Q: What chemical problem does this site on the citrate lyase acyl carrier protein from Negativicutes pose?

A: A binder must cover the aromatic and aliphatic side chains of the target's W71, Y73, A77 and L80 while accommodating charged neighbours such as E14, K15, R78 and R85. All structures and outcomes here are computed, with nothing measured in an assay.

Q: The target sequence is: MAQLVKAAQAGFDEKNDALVTVEPITSGIEIELTSKVMRQYGDQIKSVILNTVKEAGFDGVKVTVQDKNAWDYTIKARVLGALERGSKA

The starting minibinder, 89 residues long, is: MEEQRRFLQEVLARLAKAEGIPEIIAVVLTAMQRLLDDAPFRGMSEGKLEEWAEQIIAAIDDPEAKALARREFPRFLRLRRRHEERRRQ

Modelled complex:
Amino acid sequence: MAQLVKAAQAGFDEKNDALVTVEPITSGIEIELTSKVMRQYGDQIKSVILNTVKEAGFDGVKVTVQDKNAWDYTIKARVLGALERGSKA
Amino acid sequence: MEEQRRFLQEVLARLAKAEGIPEIIAVVLTAMQRLLDDAPFRGMSEGKLEEWAEQIIAAIDDPEAKALARREFPRFLRLRRRHEERRRQ
């Protein structure tokens, strides 16, 4: 069972990357996405973020993502990195 | 040439700071995406990319992430060759 205990951040607000911030909330998974490809891929990117948080076993997380055309796997890795940092005291 | 060298130095610096497998993967993936897509890097030879791969892989402290990088680099070279062939056609 993984719990987010503090806010944390991974990634860079740069071309081909995504800056991911995670924050603890009471329950559920909230996602805020800004993306250079929002119109074309926004729903797909939100699904990647949501599935990543669920598969990692976290609840009570708000995820804010600033995407500049990163590959889906890069976004997944940045979300996991932020969650890992935020789960450590 | 200077832009290429500066890019490699930045990748190595980010790897030195990376904590955990997800962050290492993300640094490598963002580097691959730029090397594949960005015009300043399109002219790099495979020999030069192999030199860079050796330096990047050596900088990875985590054995699992190092093994992943060794496995994925040949796939990256194959993908890049296909992109170069398409641009010539």

Each candidate edits the template, meaning the best binder so far. The first has P to V at position 22, A to Q at 26 and L to N at 29. Does it hold the target more tightly?

A: Seemingly not; its predicted grip loosens greatly. In the template, these helix 2 residues rest against the target: P22 on A77 and L80, A26 on R78, and L29 on W71, Y73 and T74. The candidate has no reliable pose, and the blame cannot be apportioned.

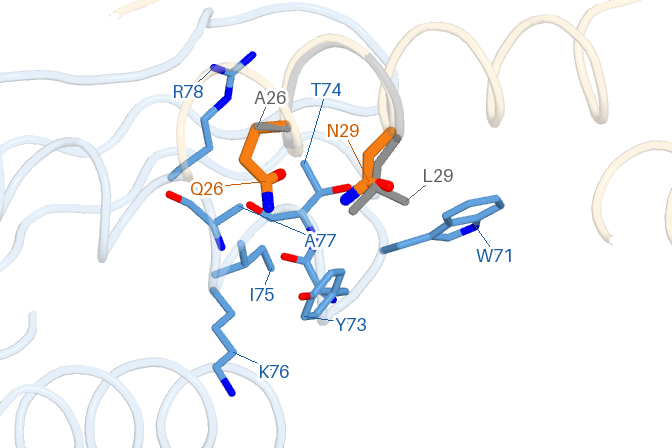
L to N at 29 and A to Q at 26, overlaid on the earlier pose near target W71, Y73 and R78, with old side chains gray, new ones orange and target residues blue. Dashes in these pictures mark polar contacts in a single prediction; the text follows the consensus of the predictions, so the two can differ.

Q: Would you expect A to D at position 26 to destabilise the complex?

A: Yes, it is likely much less stable. Aspartate might seem a natural partner for the target's R78, but no convincing pose emerges. The spot alanine fills may be too tight for a carboxylate.

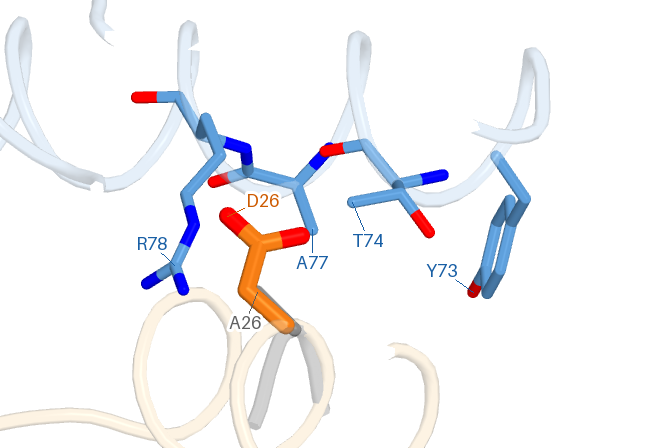
A to D at 26, overlaid on the earlier pose near target A77 and R78.

Q: Evaluate the effect on affinity of A to V at position 26.

A: Predicted affinity falls sharply, again without a dependable pose. Valine is uncharged, so its shared result with aspartate suggests that space against the target's R78 is the limitation.

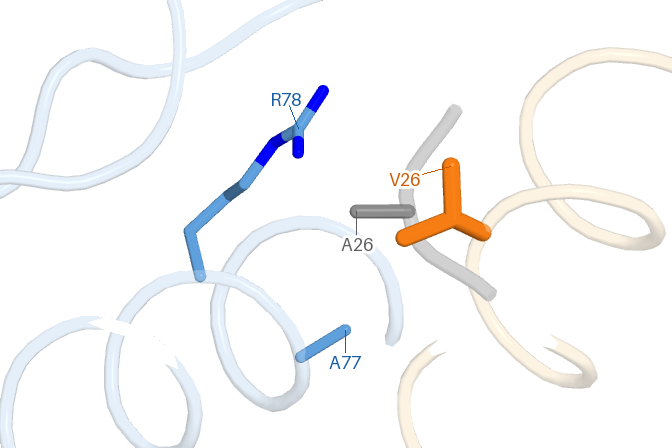
A to V at 26, beside target A77 and R78.

Q: Do R to L at position 14 and E to A at 23 tighten the hold?

A: Seemingly not; the modelled hold is far weaker, and the pose uncertain. The edits remove the charges behind two salt bridges, from binder R14 to target E14 and from binder E23 to target R85.

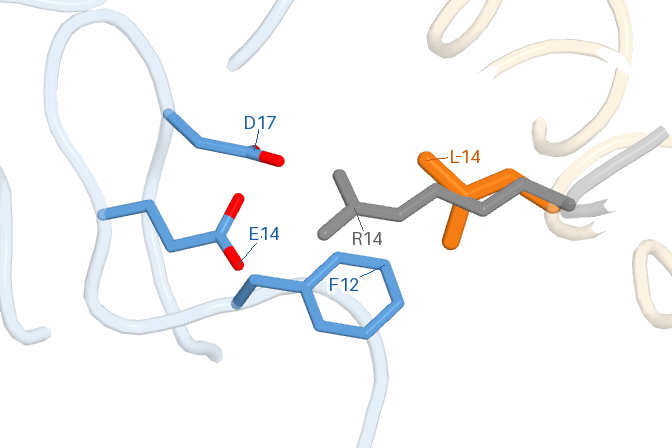
R to L at 14, overlaid on the earlier pose near target F12 and E14.

Q: Would R to G at position 14 alone destabilise the complex?

A: Yes, probably severely, with no trustworthy pose left. Glycine can neither lie against the target's F12 nor pair with its E14, and may also loosen the binder's helix 1.

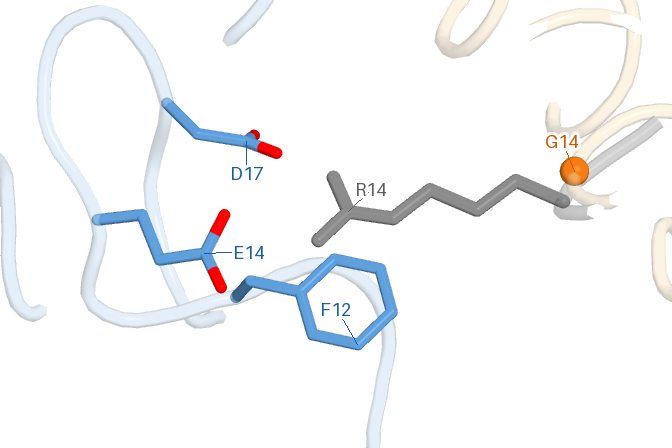
R to G at 14, beside target F12 and E14.

Q: How do P to K at position 22 and I to Y at 25 affect affinity?

A: Predicted affinity drops steeply. P22 sits on the target's A77 and L80, while I25 only grazes Y73 and A77. Two larger side chains may crowd this surface, though the model settles on no pose that could confirm it.

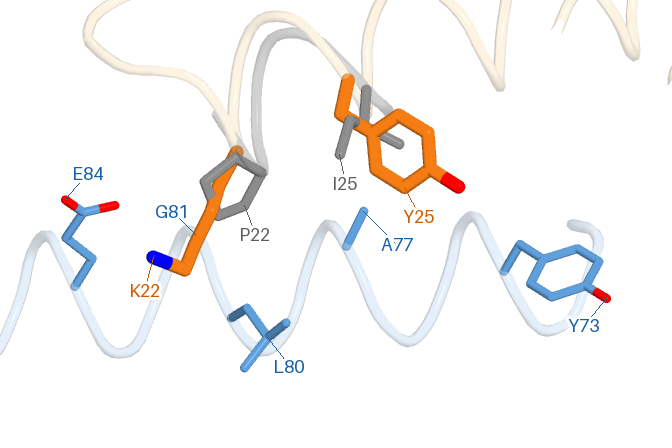
P to K at 22 and I to Y at 25, beside target Y73, A77 and L80.

Q: Does E to D at position 23 give a tighter grip?

A: Seemingly yes, by prediction, and this becomes the template. The shorter acid keeps the salt bridge to the target's R85, and binder E19 now pairs with R85 too, which may explain the gain.

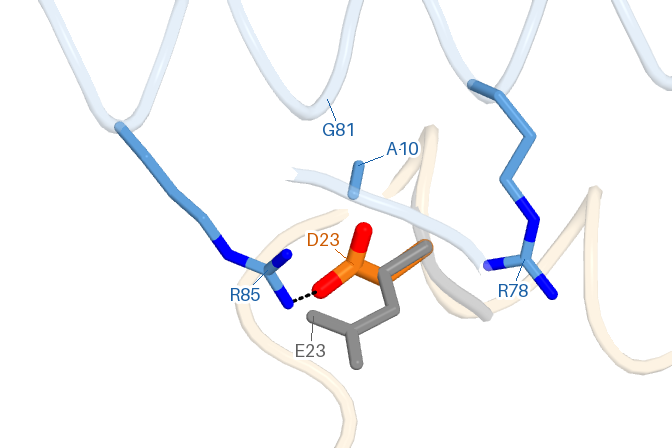
E to D at 23, beside target R78 and R85.

Q: Would you expect L to V at position 29 and R to I at 75 to destabilise the complex?

A: Yes, stability likely falls. Valine keeps the target's Y73 but no longer reaches W71. Binder M32 also loses W71, while binder T30 gains target T74. Position 75 makes no lasting contact either way, so reduced cover of the tryptophan is the plausible cause.

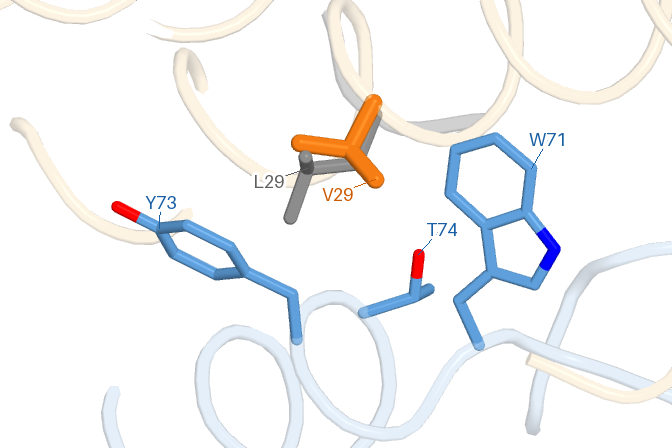
L to V at 29, beside target W71, Y73 and T74.

Q: Evaluate P to A at position 22 with F to H at 76.

A: Predicted affinity increases, and both edits are kept. Alanine retains the target's L80 but gives up G81. H76, on helix 4, meets target W71, which phenylalanine does not steadily do. Binder R34 gains a salt bridge to target E14, a hydrogen bond to K15's backbone and contact with N16, while the E19 bridge lapses. Neither edit can claim sole credit.

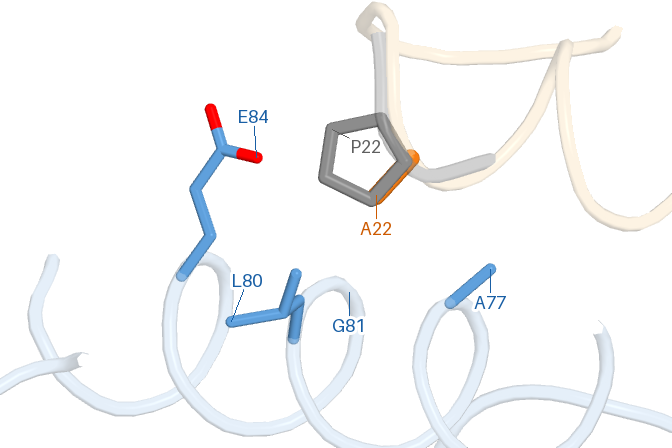
P to A at 22, beside target L80 and G81.

Q: With V to N at position 27 and L to K at 68, does the binder hold on more tightly?

A: Seemingly not; its computed grip loosens. N27 hydrogen-bonds to the target's R78, which valine only brushes, and binder E19 and D23 gain salt bridges. However, position 68 leaves target Y73 and binder I25 leaves A77. The polar gains apparently cannot repay the lost hydrophobic packing.

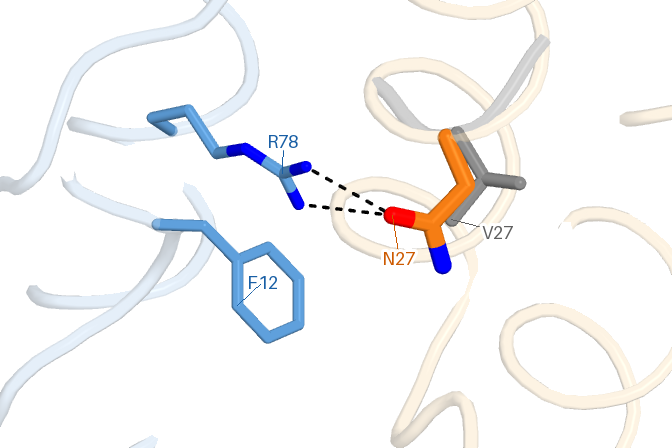
V to N at 27, beside target F12 and R78.

Q: Would D to A at position 23, A to H at 26 and R to K at 34 destabilise the complex?

A: Yes, likely by a wide margin, and no credible pose remains. The edits remove the acid facing target R85, enlarge the residue against R78, and replace the arginine engaging E14, K15 and N16. Crowding at 26 could suffice, judging by the single edits there.

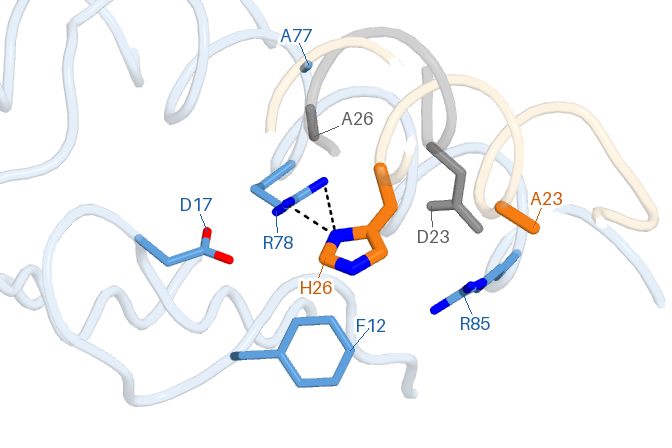
A to H at 26 and D to A at 23, beside target R78 and R85.

Q: What do D to E at position 23 and D to E at 37 do to affinity?

A: Predicted affinity rises, giving a new template. Position 23 bridges to target R85 with either acid. The longer E37 hydrogen-bonds to target N16, which aspartate scarcely reaches. Binder T30 also bonds to N16's backbone, while L29 loses target T74. Since 23 merely reverts, the N16 bonds are the likelier, though unisolated, explanation.

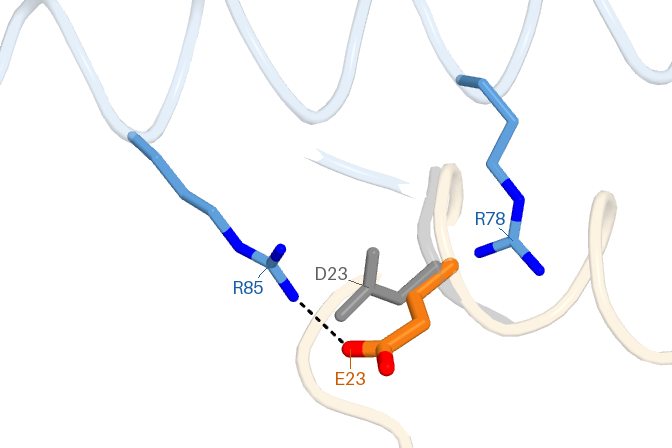
D to E at 23, beside target R78 and R85.

Q: Does M to L at position 32 strengthen the hold?

A: Seemingly yes; the modelled grip tightens, and the edit stays. Both side chains lie against the target's W71, but binder H76 now hydrogen-bonds to that tryptophan and binder E72 meets target Y73. The less flexible leucine may help seat helix 4.

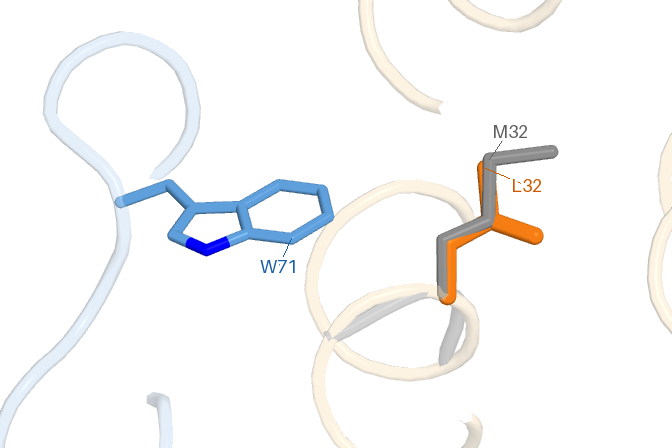
M to L at 32, beside target W71.

Q: Would you expect E to P at position 2, Q to E at 9 and V to A at 28 to destabilise the complex?

A: No, it is likely stabilised, and all three carry forward. None of these positions steadily touches the target before or after, so contacts do not explain the gain.

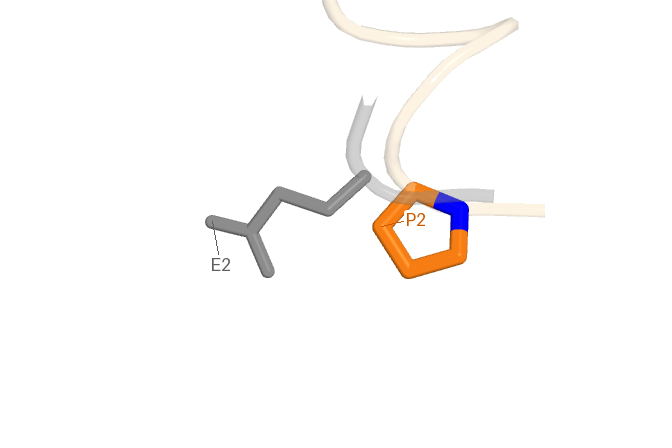
E to P at 2, with no target residue near enough to draw.

Q: Evaluate E to W at position 23, T to N at 30 and E to I at 72.

A: Predicted affinity decreases. W23 trades the salt bridge with target R85 for contact with F12, although binder E19 picks up R85. N30 bonds to the backbone of target K15 and N16, and I72 touches W71 as well as Y73. Yet binder R34 loses its links to target E14 and K15, and the polar losses may dominate.

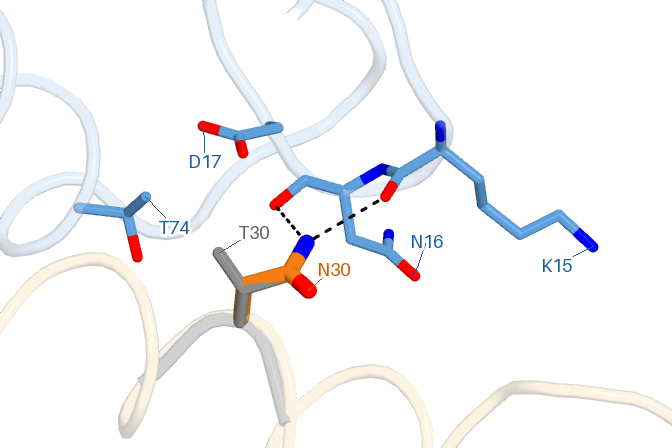
T to N at 30, beside target K15 and N16.

Q: Do A to V at position 22, R to M at 34 and E to K at 72 tighten the grip?

A: Seemingly not; the predicted grip is far looser. V22 adds target A77, and K72 shifts from Y73 to W71. M34 still touches target N16 but cannot reproduce arginine's bonds to E14 and K15. Hydrogen bonds from binder E37 to N16 and H76 to W71 also vanish, and new ones elsewhere apparently do not compensate.

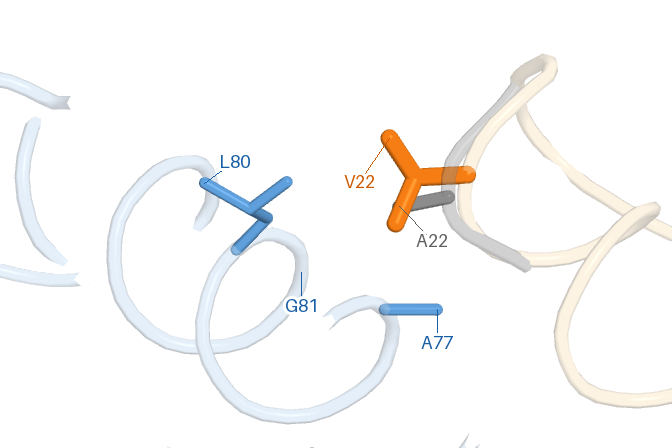
A to V at 22, beside target A77 and L80.

Q: Would L to K at position 36 and L to W at 68 destabilise the complex?

A: Yes, likely greatly. K36 still lies on the target's W71 but brings a charge into a hydrophobic cluster, while W68 loses Y73. Binder E37's bond to target N16 also goes, and binder E10 comes near the like-charged target E14. Either edit could be responsible.

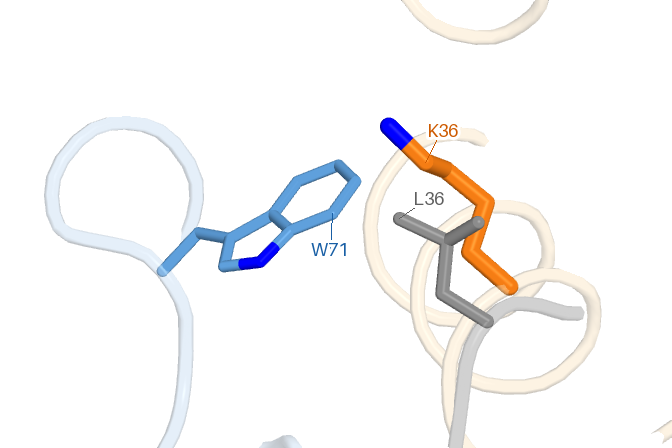
L to K at 36, beside target W71.

Q: How do R to L at position 71 and H to V at 76 affect affinity?

A: Predicted affinity falls markedly. Binder position 71 has no stable target contact with either residue. V76 touches target W71 but cannot hydrogen-bond to it, and the binder's I25, E37 and L68 lose contacts too. The histidine may help position the interface, though this pair does not isolate it.

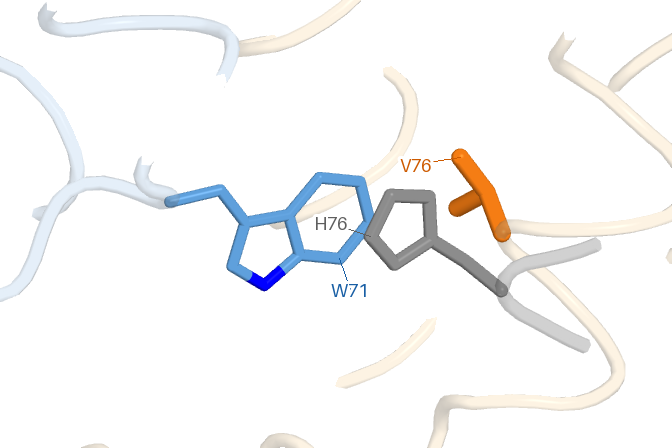
H to V at 76 beside target W71, with the old binder overlaid on the new pose.

Q: Which design is best overall?

A: The template carrying P2, E9, A22, A28, L32, E37 and H76, with position 23 back at glutamate. It is predicted to bind far better than the start, with a confidently modelled interface.

Its sequence is: MPEQRRFLEEVLARLAKAEGIAEIIAVALTALQRLLEDAPFRGMSEGKLEEWAEQIIAAIDDPEAKALARREFPRHLRLRRRHEERRRQ

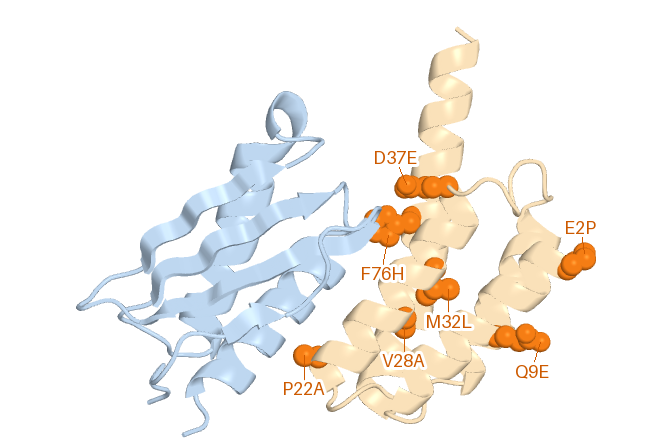
The final complex, with the target pale blue, the binder pale orange and side chains that differ from the start as orange spheres.

Q: What does this target want from a binder?

A: The predictions favor surrounding the target's W71 with binder leucines at 29, 32 and 36, Q33 bonding to the nearby backbone, and H76 hydrogen-bonding to the tryptophan. Binder L68 and E72 cover target Y73, I25 covers A77, and small alanines at 22 and 26 suit L80 and R78.

Around this core, they favor an acid at 23 for target R85, arginine at 34 for E14 and K15, T30 and E37 for N16, and D38 for K15. Binder R14 appears important in the starting design, though it makes no steady contact in the final one.

Above all, they disfavor enlarging position 26. Less certainly, because these edits come in combinations, they disfavor replacing the leucines at 29, 36 and 68, or giving up the polar links at 23, 34 and 76.